# Side-chain changes in a nanobody designed against a YafQ family toxin

The target was a bacterial YafQ family toxin of a type II toxin-antitoxin system.

Target sequence: MRRAKYTTRFSKDLKREGKSPNNKELELRLQPIIDLLCEDQELPPQLHDHALIGEFLGWRELHVKPDLLLIYKKVGEEWLELLRLGSHSEIFG

Starting nanobody (VHH), numbered sequentially along the chain: QLQLVESGGGLVQPGGSLRLSCEASGFDFSGNTMGWYRQAPGKQRELVAFIRSSGSTNYADSVKGRFTISRDNAKNTVYLQMNSLRPEDTAIYYCATAMLDYSSPDPVKSYWGKGTPVTVSS

Predicted complex (target, then binder):
Amino acid sequence: MRRAKYTTRFSKDLKREGKSPNNKELELRLQPIIDLLCEDQELPPQLHDHALIGEFLGWRELHVKPDLLLIYKKVGEEWLELLRLGSHSEIFG
Amino acid sequence: QLQLVESGGGLVQPGGSLRLSCEASGFDFSGNTMGWYRQAPGKQRELVAFIRSSGSTNYADSVKGRFTISRDNAKNTVYLQMNSLRPEDTAIYYCATAMLDYSSPDPVKSYWGKGTPVTVSS
């Protein structure tokens, strides 16, 4: 079972996104997704989890909801690093 | 059906202690992260602490060093030990979890207890 690491940038992203009225209890709602990732278990297909390419090689993206993306990576067998949380334009724009 | 039932709240003097309990049923308790939230009058509900199935914990800055979250998987119960209580800790305390529903278009659902009130006052 991996341990989740909240990167500094992810923590800032989470605070920003949690202030939106459209993202009530965002941190609580992330926990079952984080738990599955830490356990290396299958995610619901509605999350559209996939690998990123190019300059983001080694990173993965899933959709917490249609325009709220979680960017993460798994490091060895021990860690899950949470990298970014936000809209597509916020993260990539 | 999923249920979360908090208990242990009450009236306590500043500097005192309380232990809150949340008994859970209707889901795989040991496999899920459990959390405590609180809501003071006129304020938004805020995170107090999480405990993962692994036993790892996360705390709000305002309670670090004073509050301890723990779980007993044999009893399907999560606890919040609250020490060195301050008037600012006065709130309704809620047990919470979130769960995946693979059949739903929104696959993440939140569940809340009814809350247990805590008053810290002289």
């Amino acid at each position: 079972m991996r341990r989740a690491k909240y990167t500094t940038r992810f923590s800032k992203d989470l605070k920003r996104e949690g202030k939106s009225p459209n993202n009530k209890e965002l941190e609580l709602r992330l926990q079952p997704i984080i738990d599955l990732l830490c356990e290396d278990q299958e995610l619901p297909p509605q999350l559209h989890d996939h690998a990123l390419i190019g300059e983001f090689l080694g990173w993965r993206e899933l959709h917490v909801k249609p325009d709220l993306l979680l960017i993460y990576k798994k490091v060895g067998e021990e860690w899950l690093e949470l990298l970014r949380l936000g809209s597509h334009s916020e993260i990539f724009g | 059906q999923l249920q979360l039932v908090e208990s242990g709240g009450g009236l306590v003097q500043p500097g005192g202690s309380l232990r809150l309990s949340c008994e859970a049923s209707g889901f795989d308790f040991s496999g899920n992260t459990m959390g405590w939230y609180r809501q003071a009058p006129g304020k938004q509900r805020e995170l107090v602490a999480f405990i993962r199935s692994s036993g790892s914990t996360n705390y709000a800055d305002s309670v670090k060093g004073r509050f301890t979250i723990s779980r007993d998987n044999a009893k399907n119960t999560v606890y919040l030990q609250m020490n060195s209580l301050r008037p600012e800790d006065t709130a309704i305390y809620y047990c919470a979890t979130a769960m995946l529903d693979y059949s739903s278009p929104d696959p993440v659902k939140s569940y809340w207890g009814k809350g247990t009130p805590v008053t810290v006052s002289s």

All structures and binding outcomes here were predicted by computer, not measured.

1. The first mutant combined N32K in CDR1 with R52K in CDR2. N32 had only grazed target D35, while R52 had formed a salt bridge with D35 and a hydrogen bond to target Q31. The mutant ranked about level with the starting design, which remained the running best. K52 made both of the arginine's bonds, K32 found no lasting partner, and binder T33 lost its backbone hydrogen bond to D35. Either positive side chain seemed able to serve beside this aspartate.

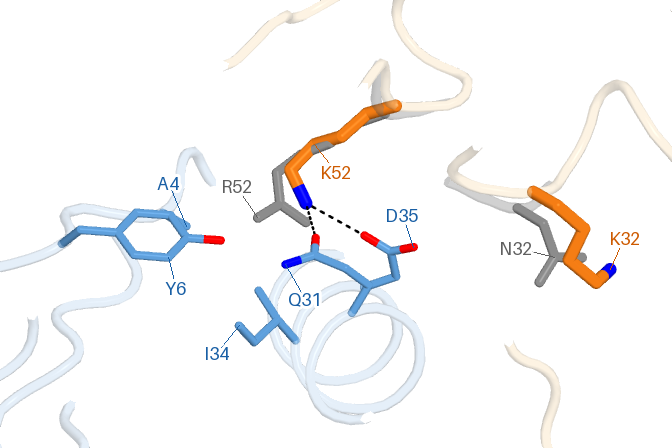
R52K and N32K near target Y6, Q31 and D35, with old side chains in gray, new ones in orange and target residues in blue. The close-ups each come from a single predicted structure, whose polar contacts are dashed; some don't hold up in repeat predictions, and the text doesn't count them.

2. R52K was next paired with N58S, also in CDR2. R52 had bonded to target Q31 and D35, and N58 had lightly brushed target Y6 and E27. Predicted binding was essentially unchanged, and neither change was kept. K52 retained only the salt bridge, S58 made no stable contact, and binder A96 lost touch with target L28. Neither the bond to Q31 nor the asparagine's contacts appeared to count for much.

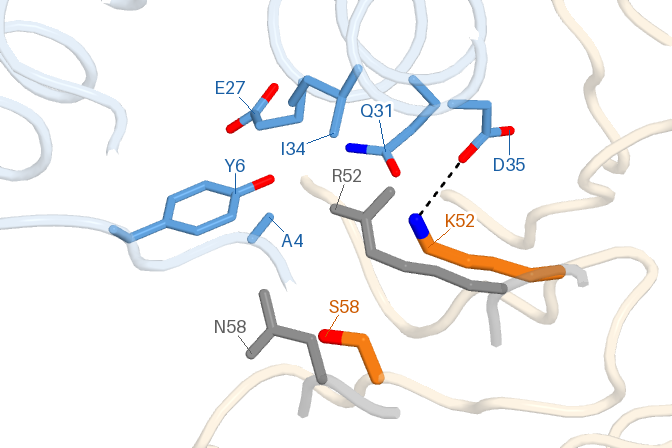
R52K and N58S beside target Y6, E27, Q31 and D35.

3. L100I altered a CDR3 leucine that had rested against target P32, L36 and P44. This change was predicted to boost binding, and the mutant became the running best. I100 touched the same residues, while binder T33 lost its backbone hydrogen bond to target D35, so the contacts did not explain the gain. Isoleucine branches closer to the backbone and may have fitted the nonpolar patch better or steadied the loop.

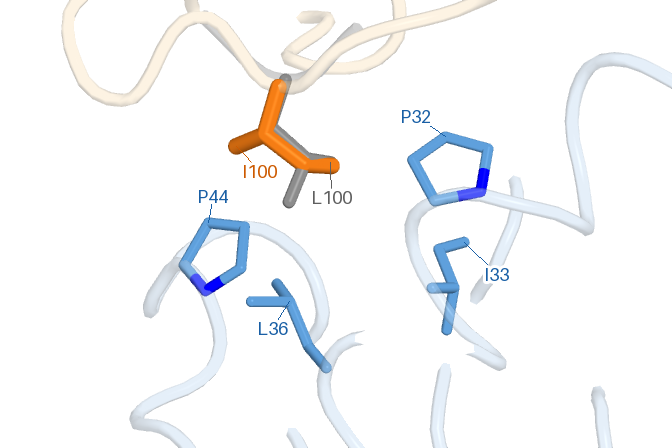
L100I among target P32, I33, L36 and P44.

4. Y102F removed a hydroxyl group from CDR3. Y102 had lain against target P44, hydrogen-bonded to the backbone of target E42, and used its own backbone to bond to target Q46. The ranking hardly moved, and the tyrosine stayed. F102 kept the P44 and Q46 contacts but lost the bond to E42. Elsewhere, some packing was gained as binder T33 and R52 lost their bonds to target D35. The hydroxyl looked dispensable while the ring remained.

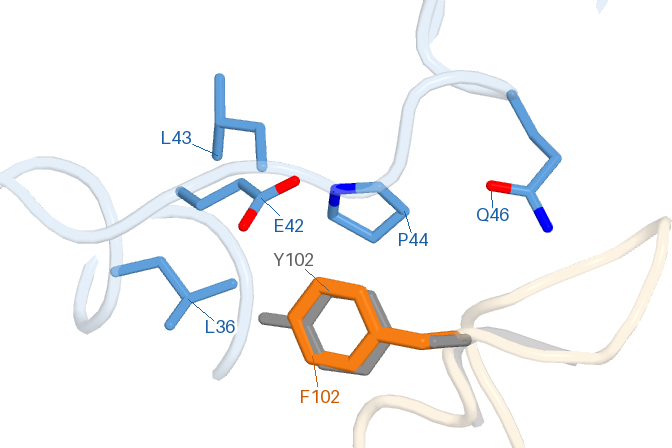
Y102F beside target E42, P44 and Q46.

5. S53K in CDR2 came with S103D in CDR3. The two serines had made only glancing contact, S53 with target E39 and S103 with target Q46. The mutant ranked higher, and both changes passed into the running best. K53 formed a salt bridge with E39, while D103 stayed at the fringe of Q46. Binder Y37 and P107 gained packing against target E25 and L47, respectively, although bonds to target D35 and L28 were lost. The new charge pair was a plausible cause, but neither change was tested alone.

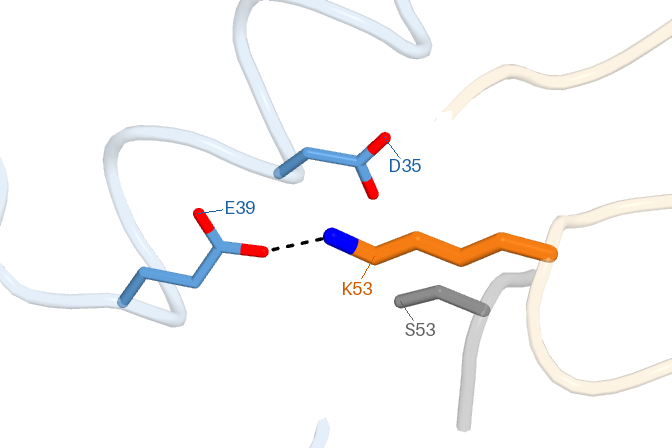
S53K near target D35 and E39.

6. Two CDR3 changes, Y102T and P105D, were made together. Y102 had engaged target E42, P44 and Q46, whereas P105 had scarcely reached Q46. The pair was predicted to diminish binding and was dropped. T102 kept only the backbone bond to Q46, D105 grazed target P66, and binder P107 came away from P44 and Q46. Losing either the broad ring or the proline's rigidity could have loosened this stretch of the loop.

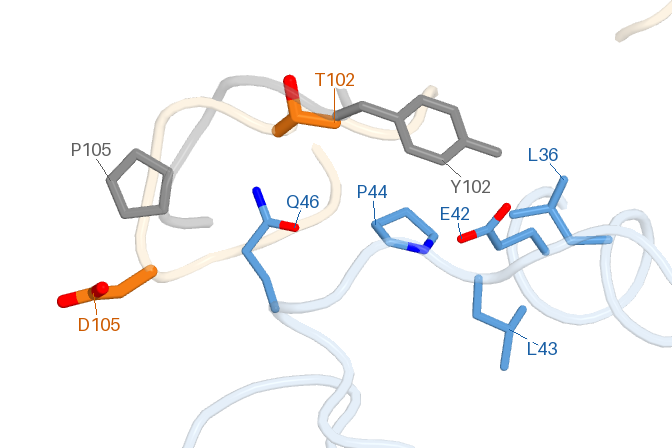
Y102T and P105D with target E42, P44 and Q46.

7. Y102L placed an aliphatic side chain where the tyrosine had covered target P44 and bonded to E42 and Q46. It ranked worse than the running best and was set aside. L102 still touched P44 and kept the backbone bond to Q46, but the E42 bond was gone, as was the contact of binder F50 with target E27. Since phenylalanine had given up the E42 bond without penalty, the likelier cost was the flat aromatic face, which suits packing against proline.

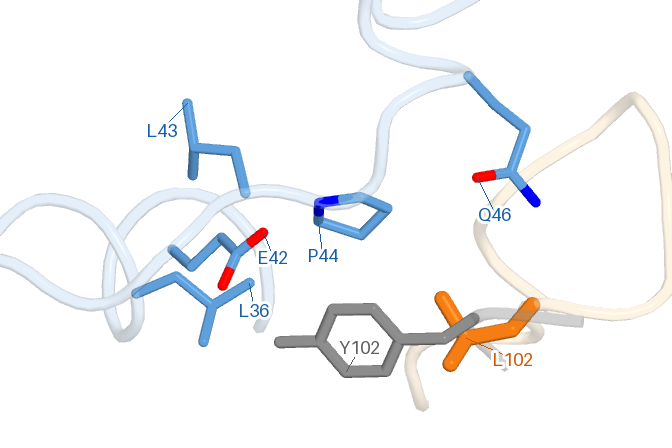
Y102L beside target E42, P44 and Q46.

8. This mutant joined the reversion K53S to A98V in CDR3. K53 had paired with target E39, and A98 had sat against L28, R29 and P32 on a target helix. The mutant ranked far lower, leaving the running best as it was. S53 had no stable contact, V98 touched the same residues as the alanine, and binder P107 lost target L47. The missing salt bridge may have been responsible, or crowding by valine, and this mutant could not separate the two.

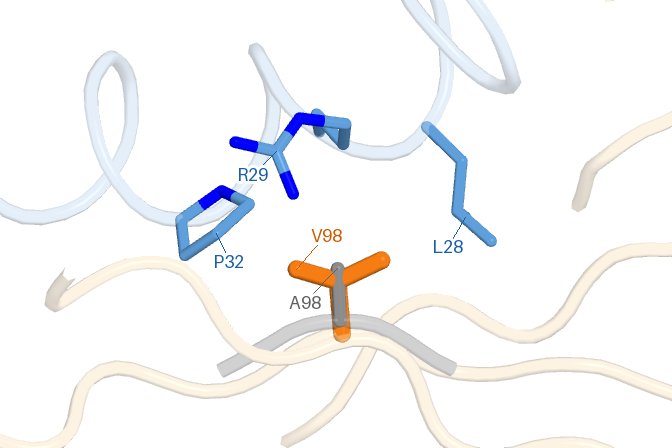
A98V against target L28, R29 and P32.

9. T33D in CDR1 was combined with Y102T. T33 had leaned on target Q31, and Y102 had contacted target E42, P44 and Q46. Together the changes were predicted to diminish binding sharply, and both were discarded. D33 brought its negative charge close to target D35. T102 held on to P44 and Q46 but lost the bond to E42. Repulsion between the aspartates probably added to the cost of removing the aromatic ring.

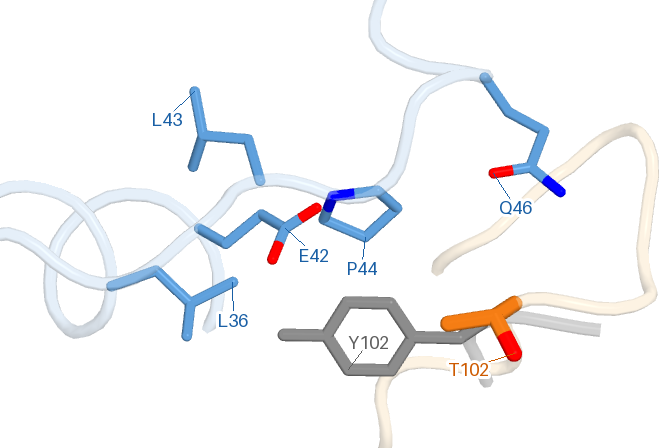
Y102T near target E42, P44 and Q46.

10. A98V was tried again, now with S104D in CDR3. A98 had touched target L28, R29 and P32, and the backbone of S104 had bonded to target Q46. The mutant ranked about the same as the running best and was not adopted. Both new residues preserved those contacts, though binder I100 lost target L36 and binder F50 lost target E27. A backbone bond can survive a change of side chain. Unless D104 masked a penalty, valine was tolerated at 98, which pointed toward K53S as the main cost in mutant 8.

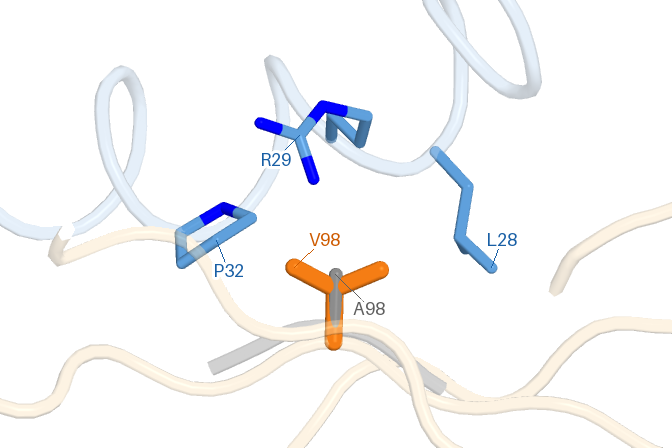
A98V beside target L28, R29 and P32.

11. V108E put a charge at a CDR3 position where valine had nestled against target R29 and I33, with a backbone hydrogen bond to R29. The mutant ranked far worse, and the valine was retained. No reliable binding arrangement emerged, so the glutamate's contacts could not be assigned. Despite the nearby arginine, the site probably required a nonpolar group, since burying a carboxylate means stripping away its water.

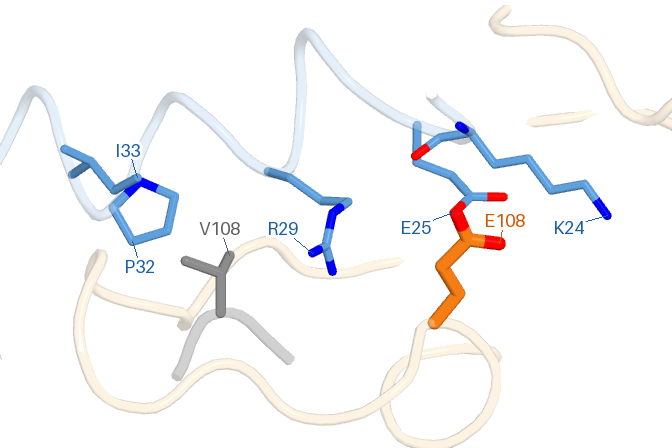
V108E laid onto the earlier design's pose, near target E25, R29, P32 and I33.

12. S110E replaced a CDR3 serine that had hydrogen-bonded to target R29. Predicted binding stayed much the same, and the change was not carried forward. E110 formed a salt bridge with R29 and lay against both it and target L28. Binder Y37 gained a bond to the L28 backbone, while binder F50 lost target E27. The salt bridge may only have repaid the cost of dehydrating and ordering a flexible, charged side chain.

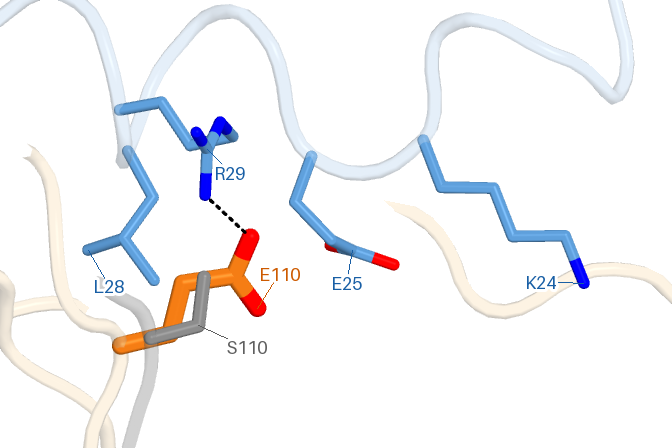
S110E with target E25, L28 and R29.

13. P105Q and V108D were introduced together in CDR3. P105 had skimmed target Q46, and V108 had fitted against target R29 and I33. This mutant ranked far lower and was rejected. Its placement on the target was too uncertain for contacts to be read. A contribution from P105Q could not be excluded, but the resemblance to V108E suggested that position 108 was ill suited to an acid of either length.

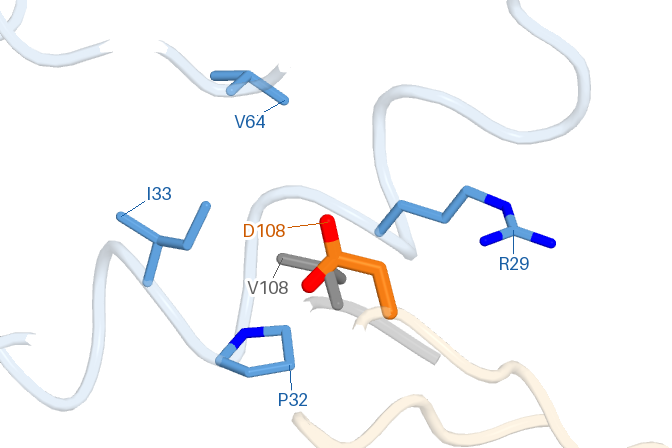
V108D near target R29, P32, I33 and V64.

14. P107M exchanged a CDR3 proline, seated against target P44, Q46 and L47, for a longer, flexible residue. The change was predicted to diminish binding and was not kept. M107 reached the same residues, but binder Y102 and S104 lost their backbone bonds to Q46, and Y102 also lost its bond to target E42. The extra bulk may have pushed the neighboring backbone away from the target.

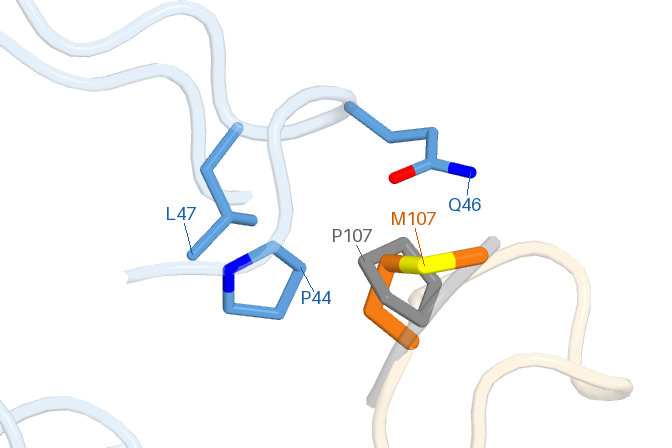
P107M against target P44, Q46 and L47.

15. S110V put a nonpolar side chain in place of the serine that had hydrogen-bonded to target R29. The mutant ranked better and took over as the running best. V110 traded that bond for packing against R29, with no other shift in contacts. Arginine has a hydrocarbon stem as well as a charged tip, and covering it may have been worth more than the polar bonds offered by serine or glutamate. Valine's preference for an extended backbone could also have helped.

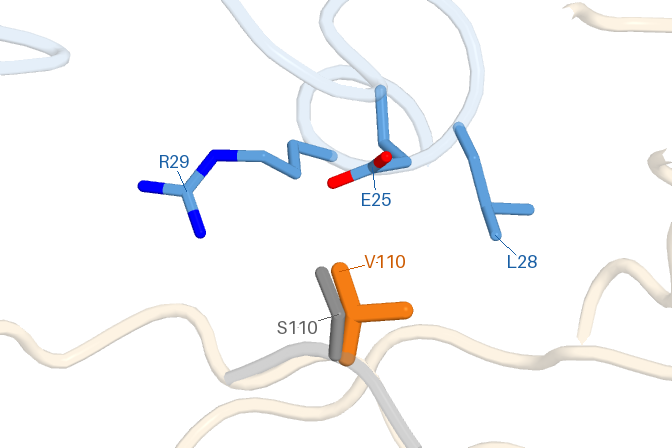
S110V beside target E25, L28 and R29.

16. K53H changed the CDR2 lysine that had formed a salt bridge with target E39. The result was a near tie with the running best, which kept its lysine. H53 gave up E39 and hydrogen-bonded to target D35 instead. The salt bridge itself therefore seemed replaceable. What may have mattered was a side chain long enough to engage one of these acids, which serine had not steadily done.

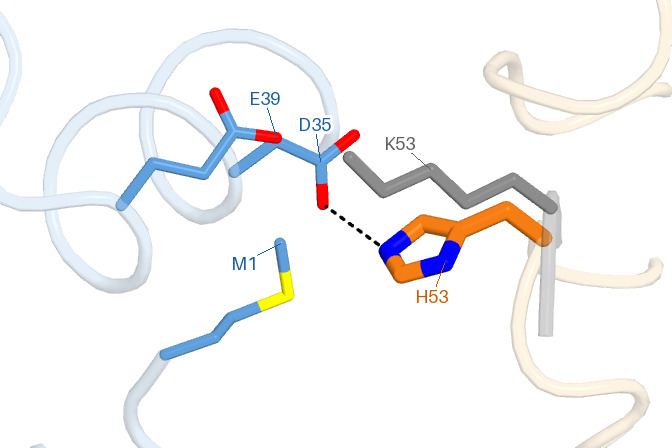
K53H near target D35 and E39.

17. M99L and P107A were combined in CDR3. M99 had been in marginal contact with target P32, and P107 had rested on target P44, Q46 and L47. The pair was predicted to boost binding, and both changes entered the running best. L99 remained marginal, and A107 kept the proline's partners. Binder V108 gained contact with P32, while binder Y102 lost its bond to target E42 and binder T33 lost touch with target L28. A small residue at 107 may have let the loop settle where methionine had not, although the effect of L99 could not be separated.

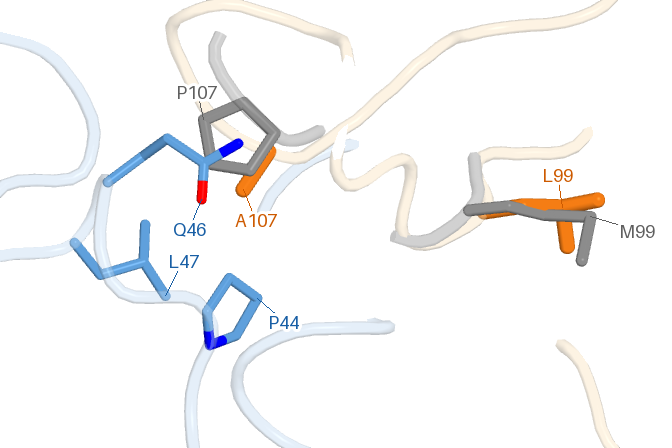
P107A and M99L with target P44, Q46 and L47.

18. T33K lengthened the CDR1 residue that had leaned on target Q31 and gave it a positive charge. The mutant ranked lower, so the threonine stayed. K33 hydrogen-bonded to Q31 and the backbone of target E27, and lay against target L28 and Q31. However, binder F50 lost Q31, and target E25 exchanged its contact with binder Y37 for one with V110. The lysine made no salt bridge with target D35 and seemed to win its contacts at the expense of nearby aromatic packing.

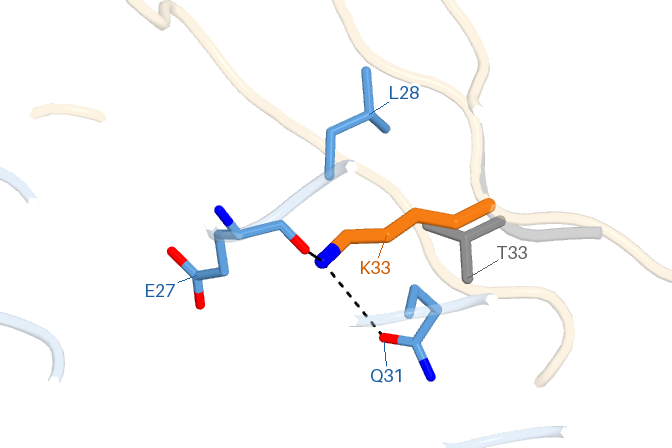
T33K beside target E27, L28 and Q31.

The best design overall was mutant 17, which carried S53K, M99L, L100I, S103D, P107A and S110V. It ranked far better than the starting nanobody, and its interface was predicted with confidence.

Final sequence: QLQLVESGGGLVQPGGSLRLSCEASGFDFSGNTMGWYRQAPGKQRELVAFIRKSGSTNYADSVKGRFTISRDNAKNTVYLQMNSLRPEDTAIYYCATALIDYDSPDAVKVYWGKGTPVTVSS

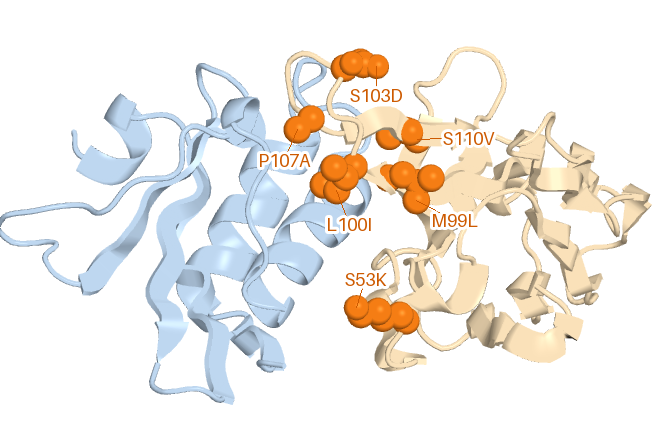
The whole final complex, with the target in pale blue, the binder in pale orange and side chains that differ from the start as orange spheres.

Against this target, the predictions favored a CDR3 that laid compact nonpolar side chains over the target helix from L28 to L36 and the patch around P44. These were isoleucine at binder position 100, valine at 108 and 110, and small residues at 98 and 107. They also favored an aromatic ring at 102 against target P44, with the backbones of 102 and 104 bonded to target Q46. Around this core, the preferred design kept threonine at 33, a positive residue at 52 near target Q31, and a side chain at 53 able to reach target E39 or D35. Binder Y37, F50 and W112 added packing, and binder D61 and D106 paired with target K15 and R29, respectively, but none of these was varied.

The predictions disfavored an acid at 108 and probably at 33, a long side chain such as methionine at 107 or lysine at 33, and loss of the ring at 102. Added polar bonds did not reliably raise the ranking, and good nonpolar fit with the backbone bonds to Q46 intact appeared to matter more.